Nanobody replacements against a winged helix protein

The target was a winged helix DNA-binding domain-containing protein from the Terrabacteria group.

Target sequence: MLEPRFDTVIHAPVRLRICGLLNPVDRLDFSVLRTALDISDATLSKHLKTLINAGYVASTRAASTRRTDARRLTWLSLTANGRHAFDSHILALRIIAGDPGETSSQDHVATERNRTHEPR

Starting nanobody, numbered sequentially rather than by an antibody scheme: EVQLVESGGGLVQAGGSLRLFCAASGFTVRDYSLAWLRQAPGKRREWVALITKSDETGYAKSVKDRFTISRDNAKNTVSLQMNSLKPEDTAIYFCAKLSFSLGFLLASWGQGTQVTVSS

Folding the sequences together gives this model.
């Protein structure tokens, strides 16, 4: 059951964007995430550590080369808890921004993809 | 309406090269970060490459130094040059427009183009 729940860990400009990038994919490489966010390695690492400590993001070293290049090059993903927390946070933000009776349909959900044609 | 139409996929032998194209309409590619994603059979979609509004680029480690993303603002297109292709590069490739709304990232994708790399 998804209930609106404002999350102070997720509600920071960089951490919101991290979660938004991770949400539609299984995993994302650190360098791709850094480039998309246009921030320094140090800034990204700091925010990722916060999300990992909260249990929202998992890091995985390269599956085939464990301990070889794991220092800075890791795969990142939202955990099940992280995905649930992100979805709940977005729902809370929609309520804070105004919860008009007409915005309860899924076509107003946070993701805008070419799948806006929900089946009917 | 935002539309993204990928093309240029096909069958290629391992070690070969292929260039993907993405025609954008309903927005100007200059104003957005753009990306390529891919989805292999039985796997979740993954990021491949992206280019920021300021032309900084990022690549997944598995494709770095083999793939190059570029943007043509005059033609309103994005392309992905893929060199030294491997069978594990076999996937449907999607072009994506990235934008921010309400403090989080939104992505819009096209229908995708199939790339198959035979050994």
């Amino acid at each position: 059951m998804l209930e609106p729940r404002f999350d102070t860990v997720i509600h920071a400009p960089v951490r919101l964007r991290i979660c938004g990038l991770l949400n539609p994919v299984d995993r994302l490489d650190f360098s791709v995430l850094r480039t998309a966010l246009d921030i320094s390695d140090a800034t990204l690492s700091k925010h990722l550590k916060t999300l990992i400590n909260a249990g929202y993001v998992a890091s995985t070293r390269a599956a085939s080369t464990r301990r070889t290049d794991a220092r800075r090059l890791t795969w990142l993903s939202l955990t099940a808890n992280g995905r649930h927390a992100f979805d709940s946070h977005i729902l809370a933000l929609r309520i804070i921004a105004g919860d008009p009776g007409e915005t309860s349909s899924q076509d107003h959900v946070a993701t805008e993809r070419n799948r806006t044609h929900e089946p009917r | 309406e935002v539309q993204l139409v990928e093309s240029g996929g096909g069958l290629v032998q391992a070690g070969g090269s292929l260039r993907l194209f993405c025609a954008a309409s309903g927005f100007t590619v200059r104003d957005y970060s753009l990306a390529w994603l891919r989805q292999a059979p039985g796997k979740r979609r993954e990021w491949v490459a992206l280019i920021t509004k300021s032309d900084e680029t990022g690549y997944a480690k598995s494709v770095k130094d083999r793939f190059t993303i570029s943007r043509d603002n005059a033609k309103n297109t994005v392309s992905l040059q893929m060199n030294s292709l491997k069978p594990e590069d076999t996937a449907i490739y999607f072009c994506a427009k990235l934008s921010f709304s309400l403090g989080f990232l939104l992505a819009s994708w096209g229908q995708g183009t199939q790339v198959t790399v035979s050994s």

All structures and effects on binding described here were computed by a prediction model, not measured in a laboratory.

The first candidate was Y59->F, which removed a hydroxyl from the binder's CDR2. The starting nanobody, serving as the template, had no reliable placement on the target, so Y59 had no assignable partners. The replacement was predicted to be tolerated, without benefit, and was not kept. The placement stayed uncertain.

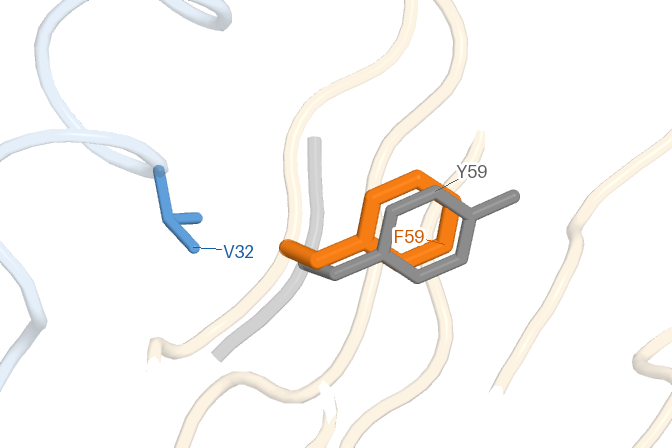
Y59->F near target V32, with the old side chain gray, the new one orange and target residues blue. The close-ups each come from a single predicted structure, whose polar contacts are dashed; only those that persist from model to model count as bonds in the text.

L50->W + F100->I + L102->T enlarged one CDR2 side chain and shrank two in CDR3, all without defined contacts. Predicted binding was weaker than the template's. No dependable complex emerged to explain the loss or assign it to one replacement.

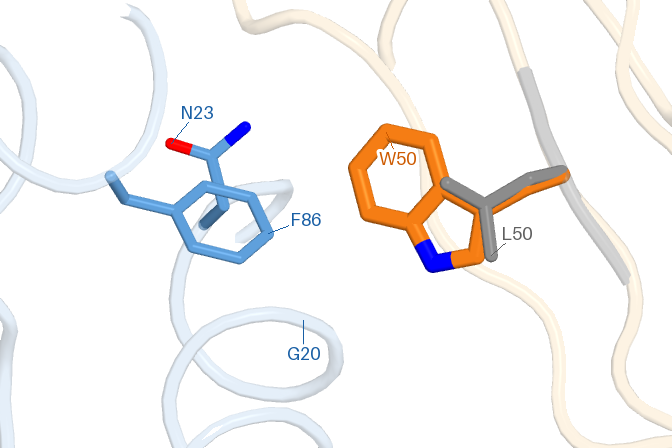
L50->W near target G20, N23 and F86, with the old binder laid onto the new pose.

T52->A trimmed a CDR2 threonine, its partners unknown, to a methyl side chain. The predicted effect was neutral, and the template stood. The binder's position was still unresolved, so this said little about what threonine might do in a formed interface.

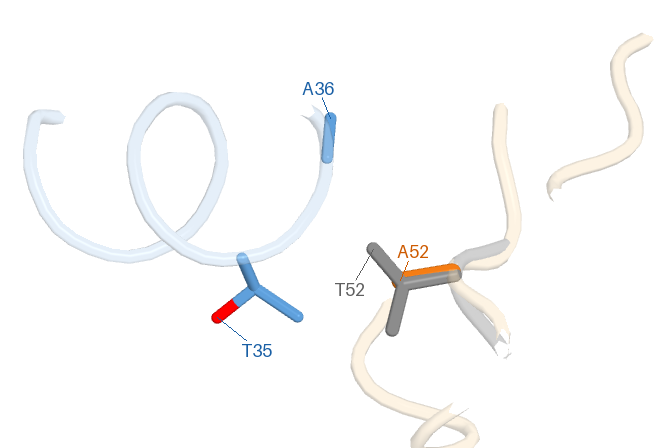
T52->A beside target T35 and A36, with the old binder superposed on the new pose.

Next came L50->Y + G58->W in CDR2, together with F104->Y in CDR3, none of the old residues having established contacts. This candidate came out behind in the prediction. It had no trustworthy pose, and although tryptophan in place of glycine can strain a loop, that remained a guess.

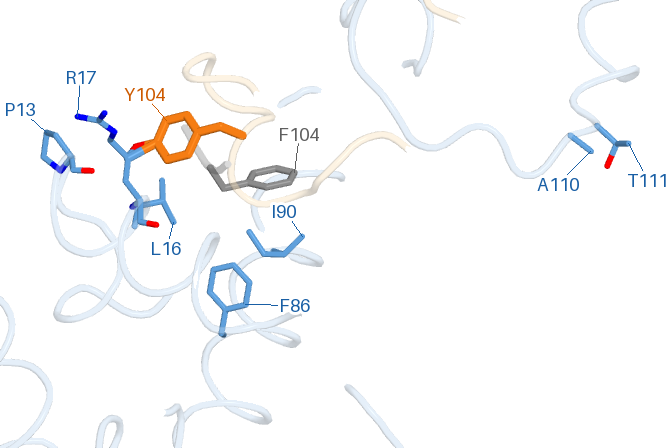
F104->Y among target P13, L16, R17, F86 and I90.

T52->Y + G103->I + F104->Y added bulk to both loops, again at positions with no assignable partners. Predicted affinity was lower. The model could not place this binder with confidence, leaving the cause open.

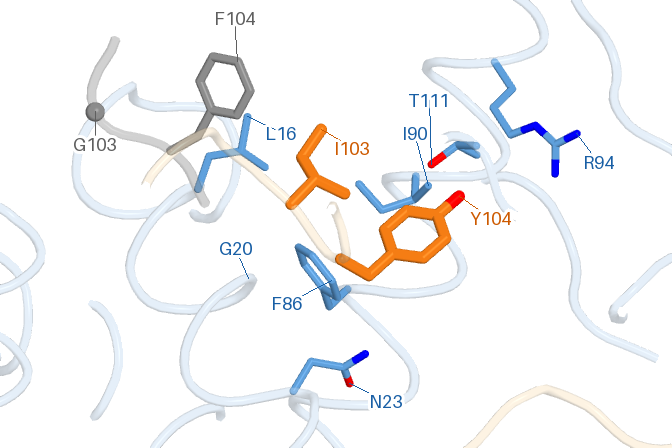
F104->Y and G103->I near target L16, G20, F86 and I90, with the old binder laid onto the new pose.

Y59->G + G103->E + L105->F removed a ring from CDR2 and gave CDR3 an acid and a ring, where no contacts had been defined. Predicted binding was about unchanged, and the template was retained. A pose could now be read, though these residues contributed little: binder G59 grazed target D29 and V32, binder F105 brushed target P24, and binder E103 found no regular partner.

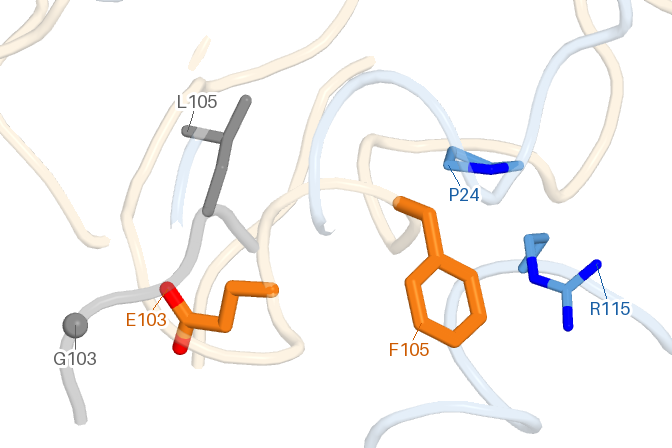
L105->F and G103->E with target P24 and R115, the old binder superposed on the new pose.

L50->D + G58->Q + F104->Y made three positions more polar in the still unplaced template. The predicted effect was negative. Without a credible pose, there were no contacts to account for it.

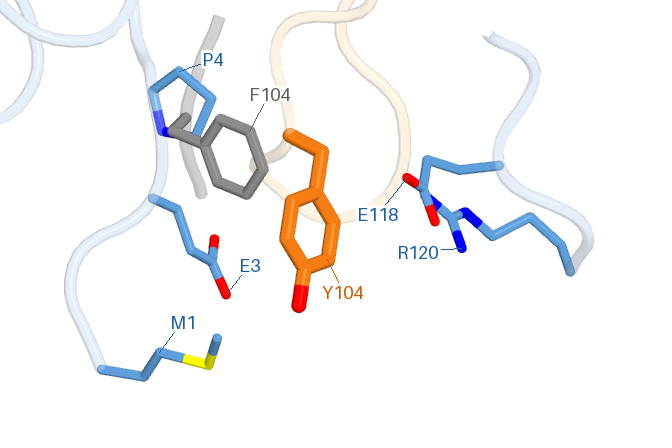
F104->Y with target M1, E3, P4, E118 and R120, the old binder laid onto the new pose.

E56->K + T57->L + A107->I reversed a CDR2 charge and added aliphatic bulk beside it and in CDR3. The old residues had no known partners. The combination was predicted to be advantageous and became the template. In the resulting pose, binder K56 formed a salt bridge with target D38, while binder L57 lightly touched target T35 and binder I107 skimmed target G20 and P24. The charge reversal was the most plausible contributor, since glutamate there would have faced another acid, but it was not tested alone.

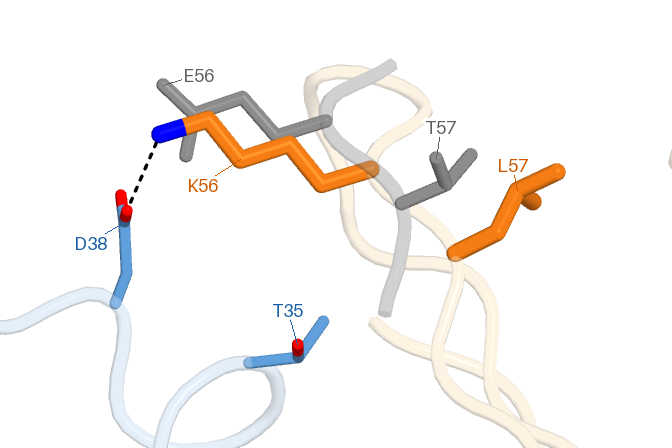
E56->K and T57->L beside target T35 and D38.

Y59->H + F104->D + L106->Y was built on this new template. There, binder F104 rested against target I90 and L93, binder Y59 grazed target S31 and V32, and binder L106 had no consistent contact. Predicted binding was weaker. The new H59 just reached target V32, and the new Y106 packed against target T111, but the aspartate only skimmed target L16, I90 and L93. Trading an aromatic ring for a charge beside that hydrophobic patch probably cost more than the tyrosine supplied.

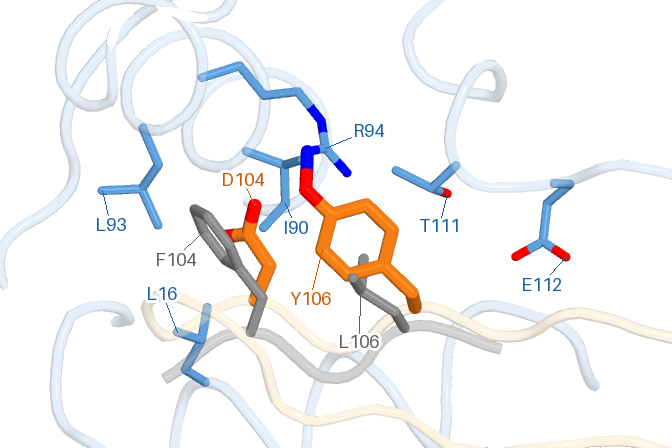
F104->D and L106->Y near target L16, I90, L93 and T111.

In T52->D + G58->T + S99->Y, the outgoing threonine had packed against target T35, the glycine had brushed target V32 and T35, and the CDR3 serine had no stable partner. The set was predicted to be severely damaging, and the binder lost its defined placement. A charge at a packing position or crowding at the former glycine could have been responsible, though the added tyrosine could not be excluded.

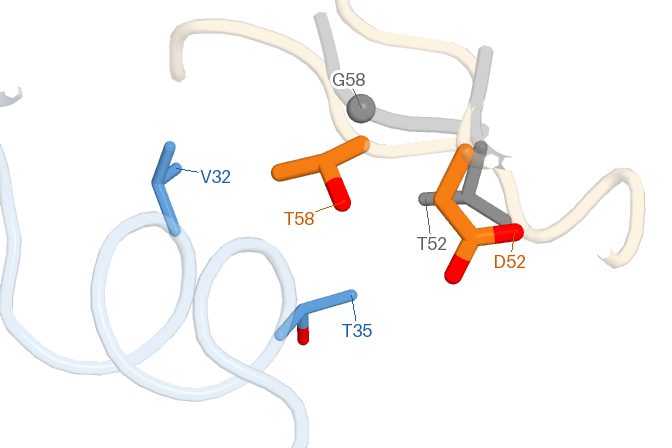
G58->T and T52->D beside target V32 and T35.

L106->T put a smaller, polar residue at a CDR3 position that made no lasting contact. It came out level in the prediction and was not adopted. The pose moved, but threonine was equally unengaged, suggesting that this template asked little of that side chain.

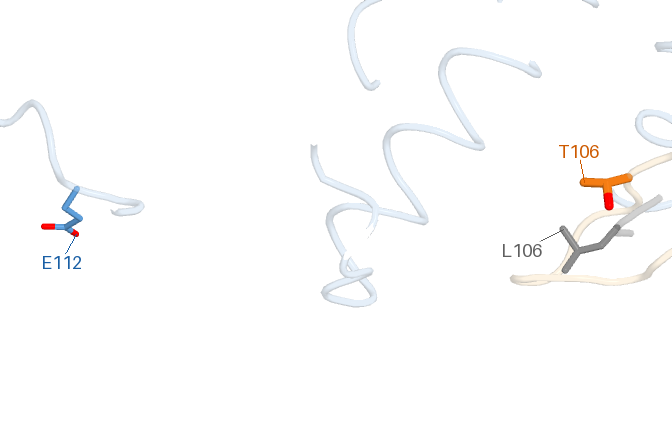
L106->T near target E112.

K56->A + L105->F + I107->A altered the lysine paired with target D38, a leucine seated on target G20 and L21, and the isoleucine grazing target G20 and P24. Predicted affinity was lower. In a shifted pose, binder A56 merely brushed target T35 and binder A107 had no regular contact. Binder F105 lay against target R17, L21 and L37, while binder F104 exchanged target L93 for F86. The missing salt bridge was a likely cost, although the rearranged CDR3 packing may also have mattered.

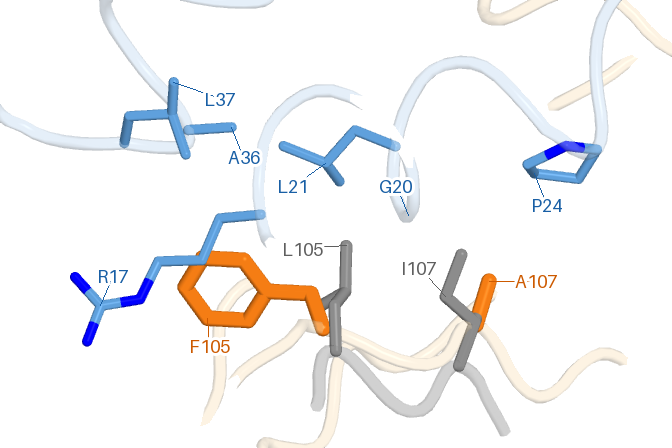
L105->F and I107->A among target R17, G20, L21, P24 and L37.

S99->D + G103->Y + F104->Y was confined to CDR3. The serine had no stable contact, the glycine skimmed target L16 and R17, and the phenylalanine sat on target I90 and L93. This candidate came out ahead in the prediction, and all three replacements were carried forward. Binder D99 remained unengaged, binder Y103 brushed target L16, and binder Y104 packed against target V109. As the pose adjusted, the backbone of binder F100 gained a hydrogen bond to target R17. The benefit may have come from reseating the whole loop, and F104->Y, also present in earlier unfavorable combinations, could not be singled out.

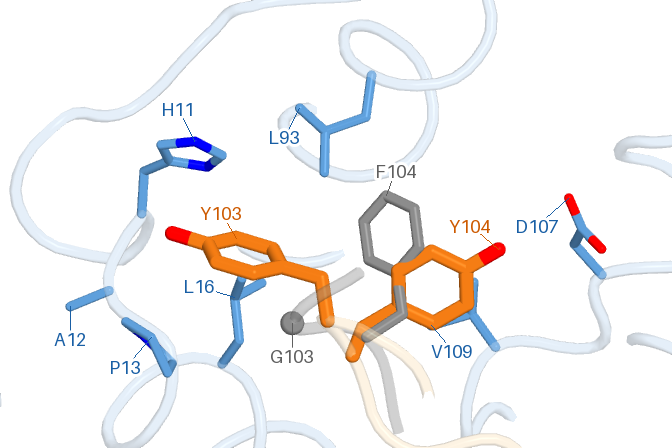
G103->Y and F104->Y near target P13, L16, L93 and V109.

K56->N + F100->Y + L102->F followed. The lysine had been packed and salt-bridged to target D38, the phenylalanine packed and hydrogen-bonded to target R17, and the leucine without a regular partner. The predicted effect was negative. The pose changed, with binder Y100 keeping both interactions and adding a hydrogen bond to the backbone of target A36, and binder F102 grazing target R17. Binder N56, however, only skimmed target T35 and D38. As with alanine at that position, losing the charge pair offered the simplest explanation.

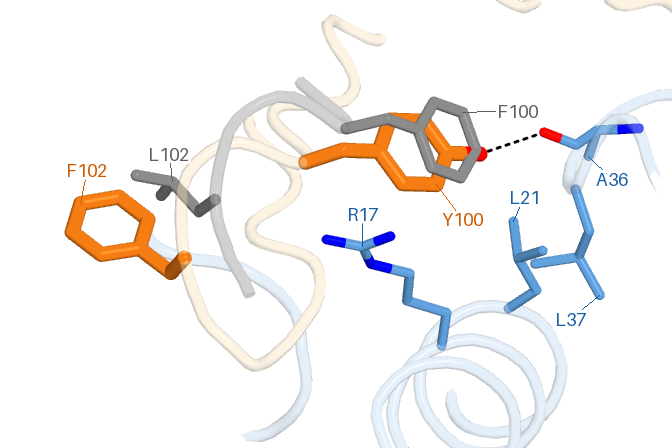
F100->Y and L102->F beside target R17, L21, A36 and L37.

S54->V + Y103->N + L106->M changed residues that lightly touched target D38, L16 and V109, respectively. The combination was predicted to be damaging. The binder moved, its valine still grazing target D38, its asparagine just reaching target L93 and its methionine making no lasting contact. Such marginal contacts did not explain the result.

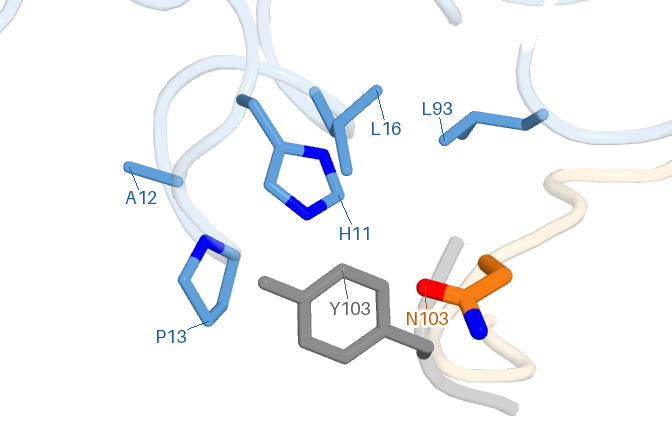
Y103->N near target H11, A12, P13, L16 and L93.

Before S54->T + L98->K + L102->F, binder S54 brushed target D38, binder L98 in CDR3 lay at the edge of target L21, and binder L102 was unengaged. Predicted binding was far weaker, and no reliable pose survived. Placing lysine in hydrophobic surroundings was the leading suspect, because burying an unpaired charge is costly, but the other replacements could have contributed.

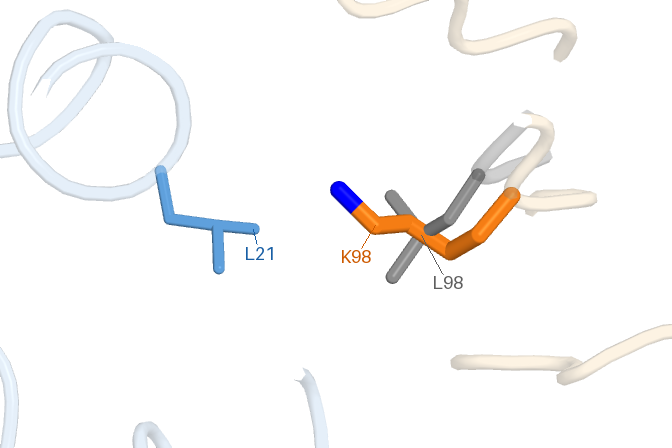
L98->K beside target L21.

Y103->L + L105->Y + I107->S reached into the CDR3 packing. Binder L105 had rested on target G20, L21 and A110, with a hydrogen bond between its backbone and that of the alanine. The isoleucine had also packed against target A110, and the tyrosine had grazed target L16. This candidate came out behind in the prediction. In the altered pose, binder L103 met target I90, binder Y105 lay on target L16, R17 and G20, and binder S107 had no steady partner. Binder W47, F100 and Y104 gained packing against target V32, L21 and F86, respectively, but the backbone hydrogen bonds to target R17 and A110 disappeared. As with phenylalanine earlier, a ring at binder position 105 may have displaced the loop.

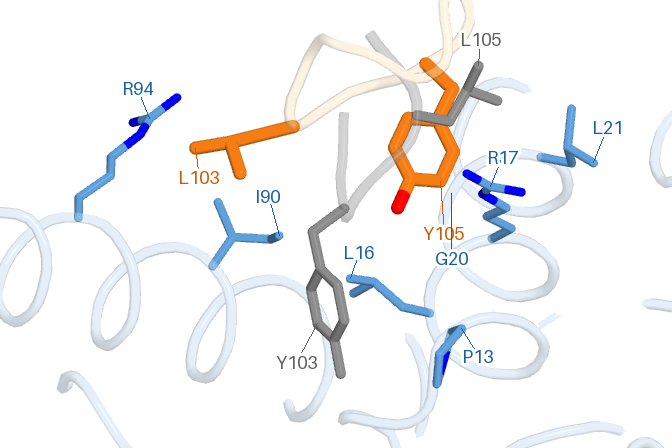
L105->Y and Y103->L among target L16, R17, G20, L21 and I90.

Y103->M + Y104->F + L106->Q replaced, in order, a light contact with target L16, firm packing against target V109 and a glancing touch on that same valine. The set was predicted to be tolerated but no better, so the template stood. After a shift in pose, binder M103 packed against target L93, binder F104 sat on target I90 and R94, and binder Q106 brushed target A110 and T111. One hydrophobic arrangement had apparently substituted for another.

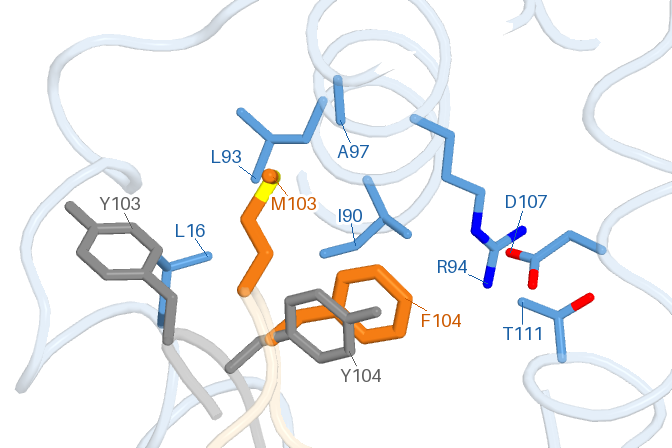
Y103->M and Y104->F near target L16, I90, L93, R94 and A97.

L102->G removed a CDR3 side chain that had no consistent contact with the target. Predicted affinity was higher, and the replacement was kept. Glycine made no regular contact either, so the benefit of this isolated change was probably indirect. It may have allowed a turn that seated its neighbors better, for in this model binder Y103 packed against target A97, and binder Y104 reached target I90 and R94 as well as V109.

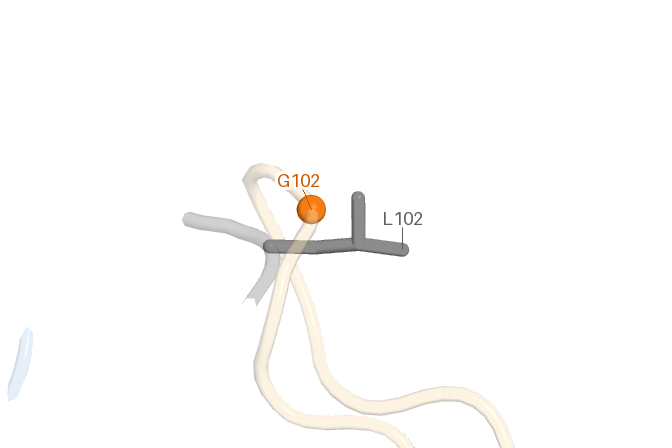
L102->G, with no target residue close enough to be drawn.

That candidate was the best overall, carrying E56->K + T57->L + S99->D + L102->G + G103->Y + F104->Y + A107->I. Its predicted binding was far stronger than that of the starting nanobody, although the modelled interface was only moderately confident.

Final sequence: EVQLVESGGGLVQAGGSLRLFCAASGFTVRDYSLAWLRQAPGKRREWVALITKSDKLGYAKSVKDRFTISRDNAKNTVSLQMNSLKPEDTAIYFCAKLDFSGYYLLISWGQGTQVTVSS

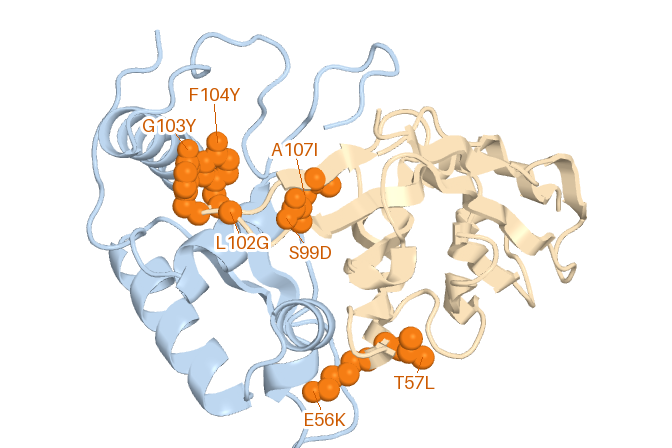
The whole final complex, with the target pale blue, the binder pale orange and the side chains that differ from the start as orange spheres.

Against this target, the predictions favored a largely hydrophobic CDR3 held by backbone hydrogen bonds. Binder F100 packed against target R17 and bonded to it through its own backbone. Leucine suited binder position 105, covering target G20, L21 and A110 and pairing with the backbone of that alanine, while binder L106 lay on target V109. Binder position 104 favored an aromatic ring near target I90, with tyrosine also hydrogen-bonding to target R94. Tyrosine or, alongside other changes, methionine served at binder position 103, and glycine was preferred to leucine at 102.

In CDR2, the predictions favored lysine at 56 opposite target D38, with the original L50 and T52 against target A36 and T35. The framework, which was never varied, supplied much of the remaining modelled interface. Binder W47 packed against target L21, V25 and L28, binder R45 hydrogen-bonded to the backbone of target P24 and D26, and binder R44, K61 and W109 rested on target D26, L73 and P24, respectively. Binder R44 also lay near target R83, a possible source of repulsion.

The changes to avoid were inferred from combined replacements and were therefore less certain. The predictions disfavored candidates with a neutral residue at binder position 56, a charge at 50, 52, 98 or 104, a side chain in place of glycine at 58, or phenylalanine at 102. Once the binder had a defined pose, they also favored keeping leucine at 105 over introducing an aromatic ring.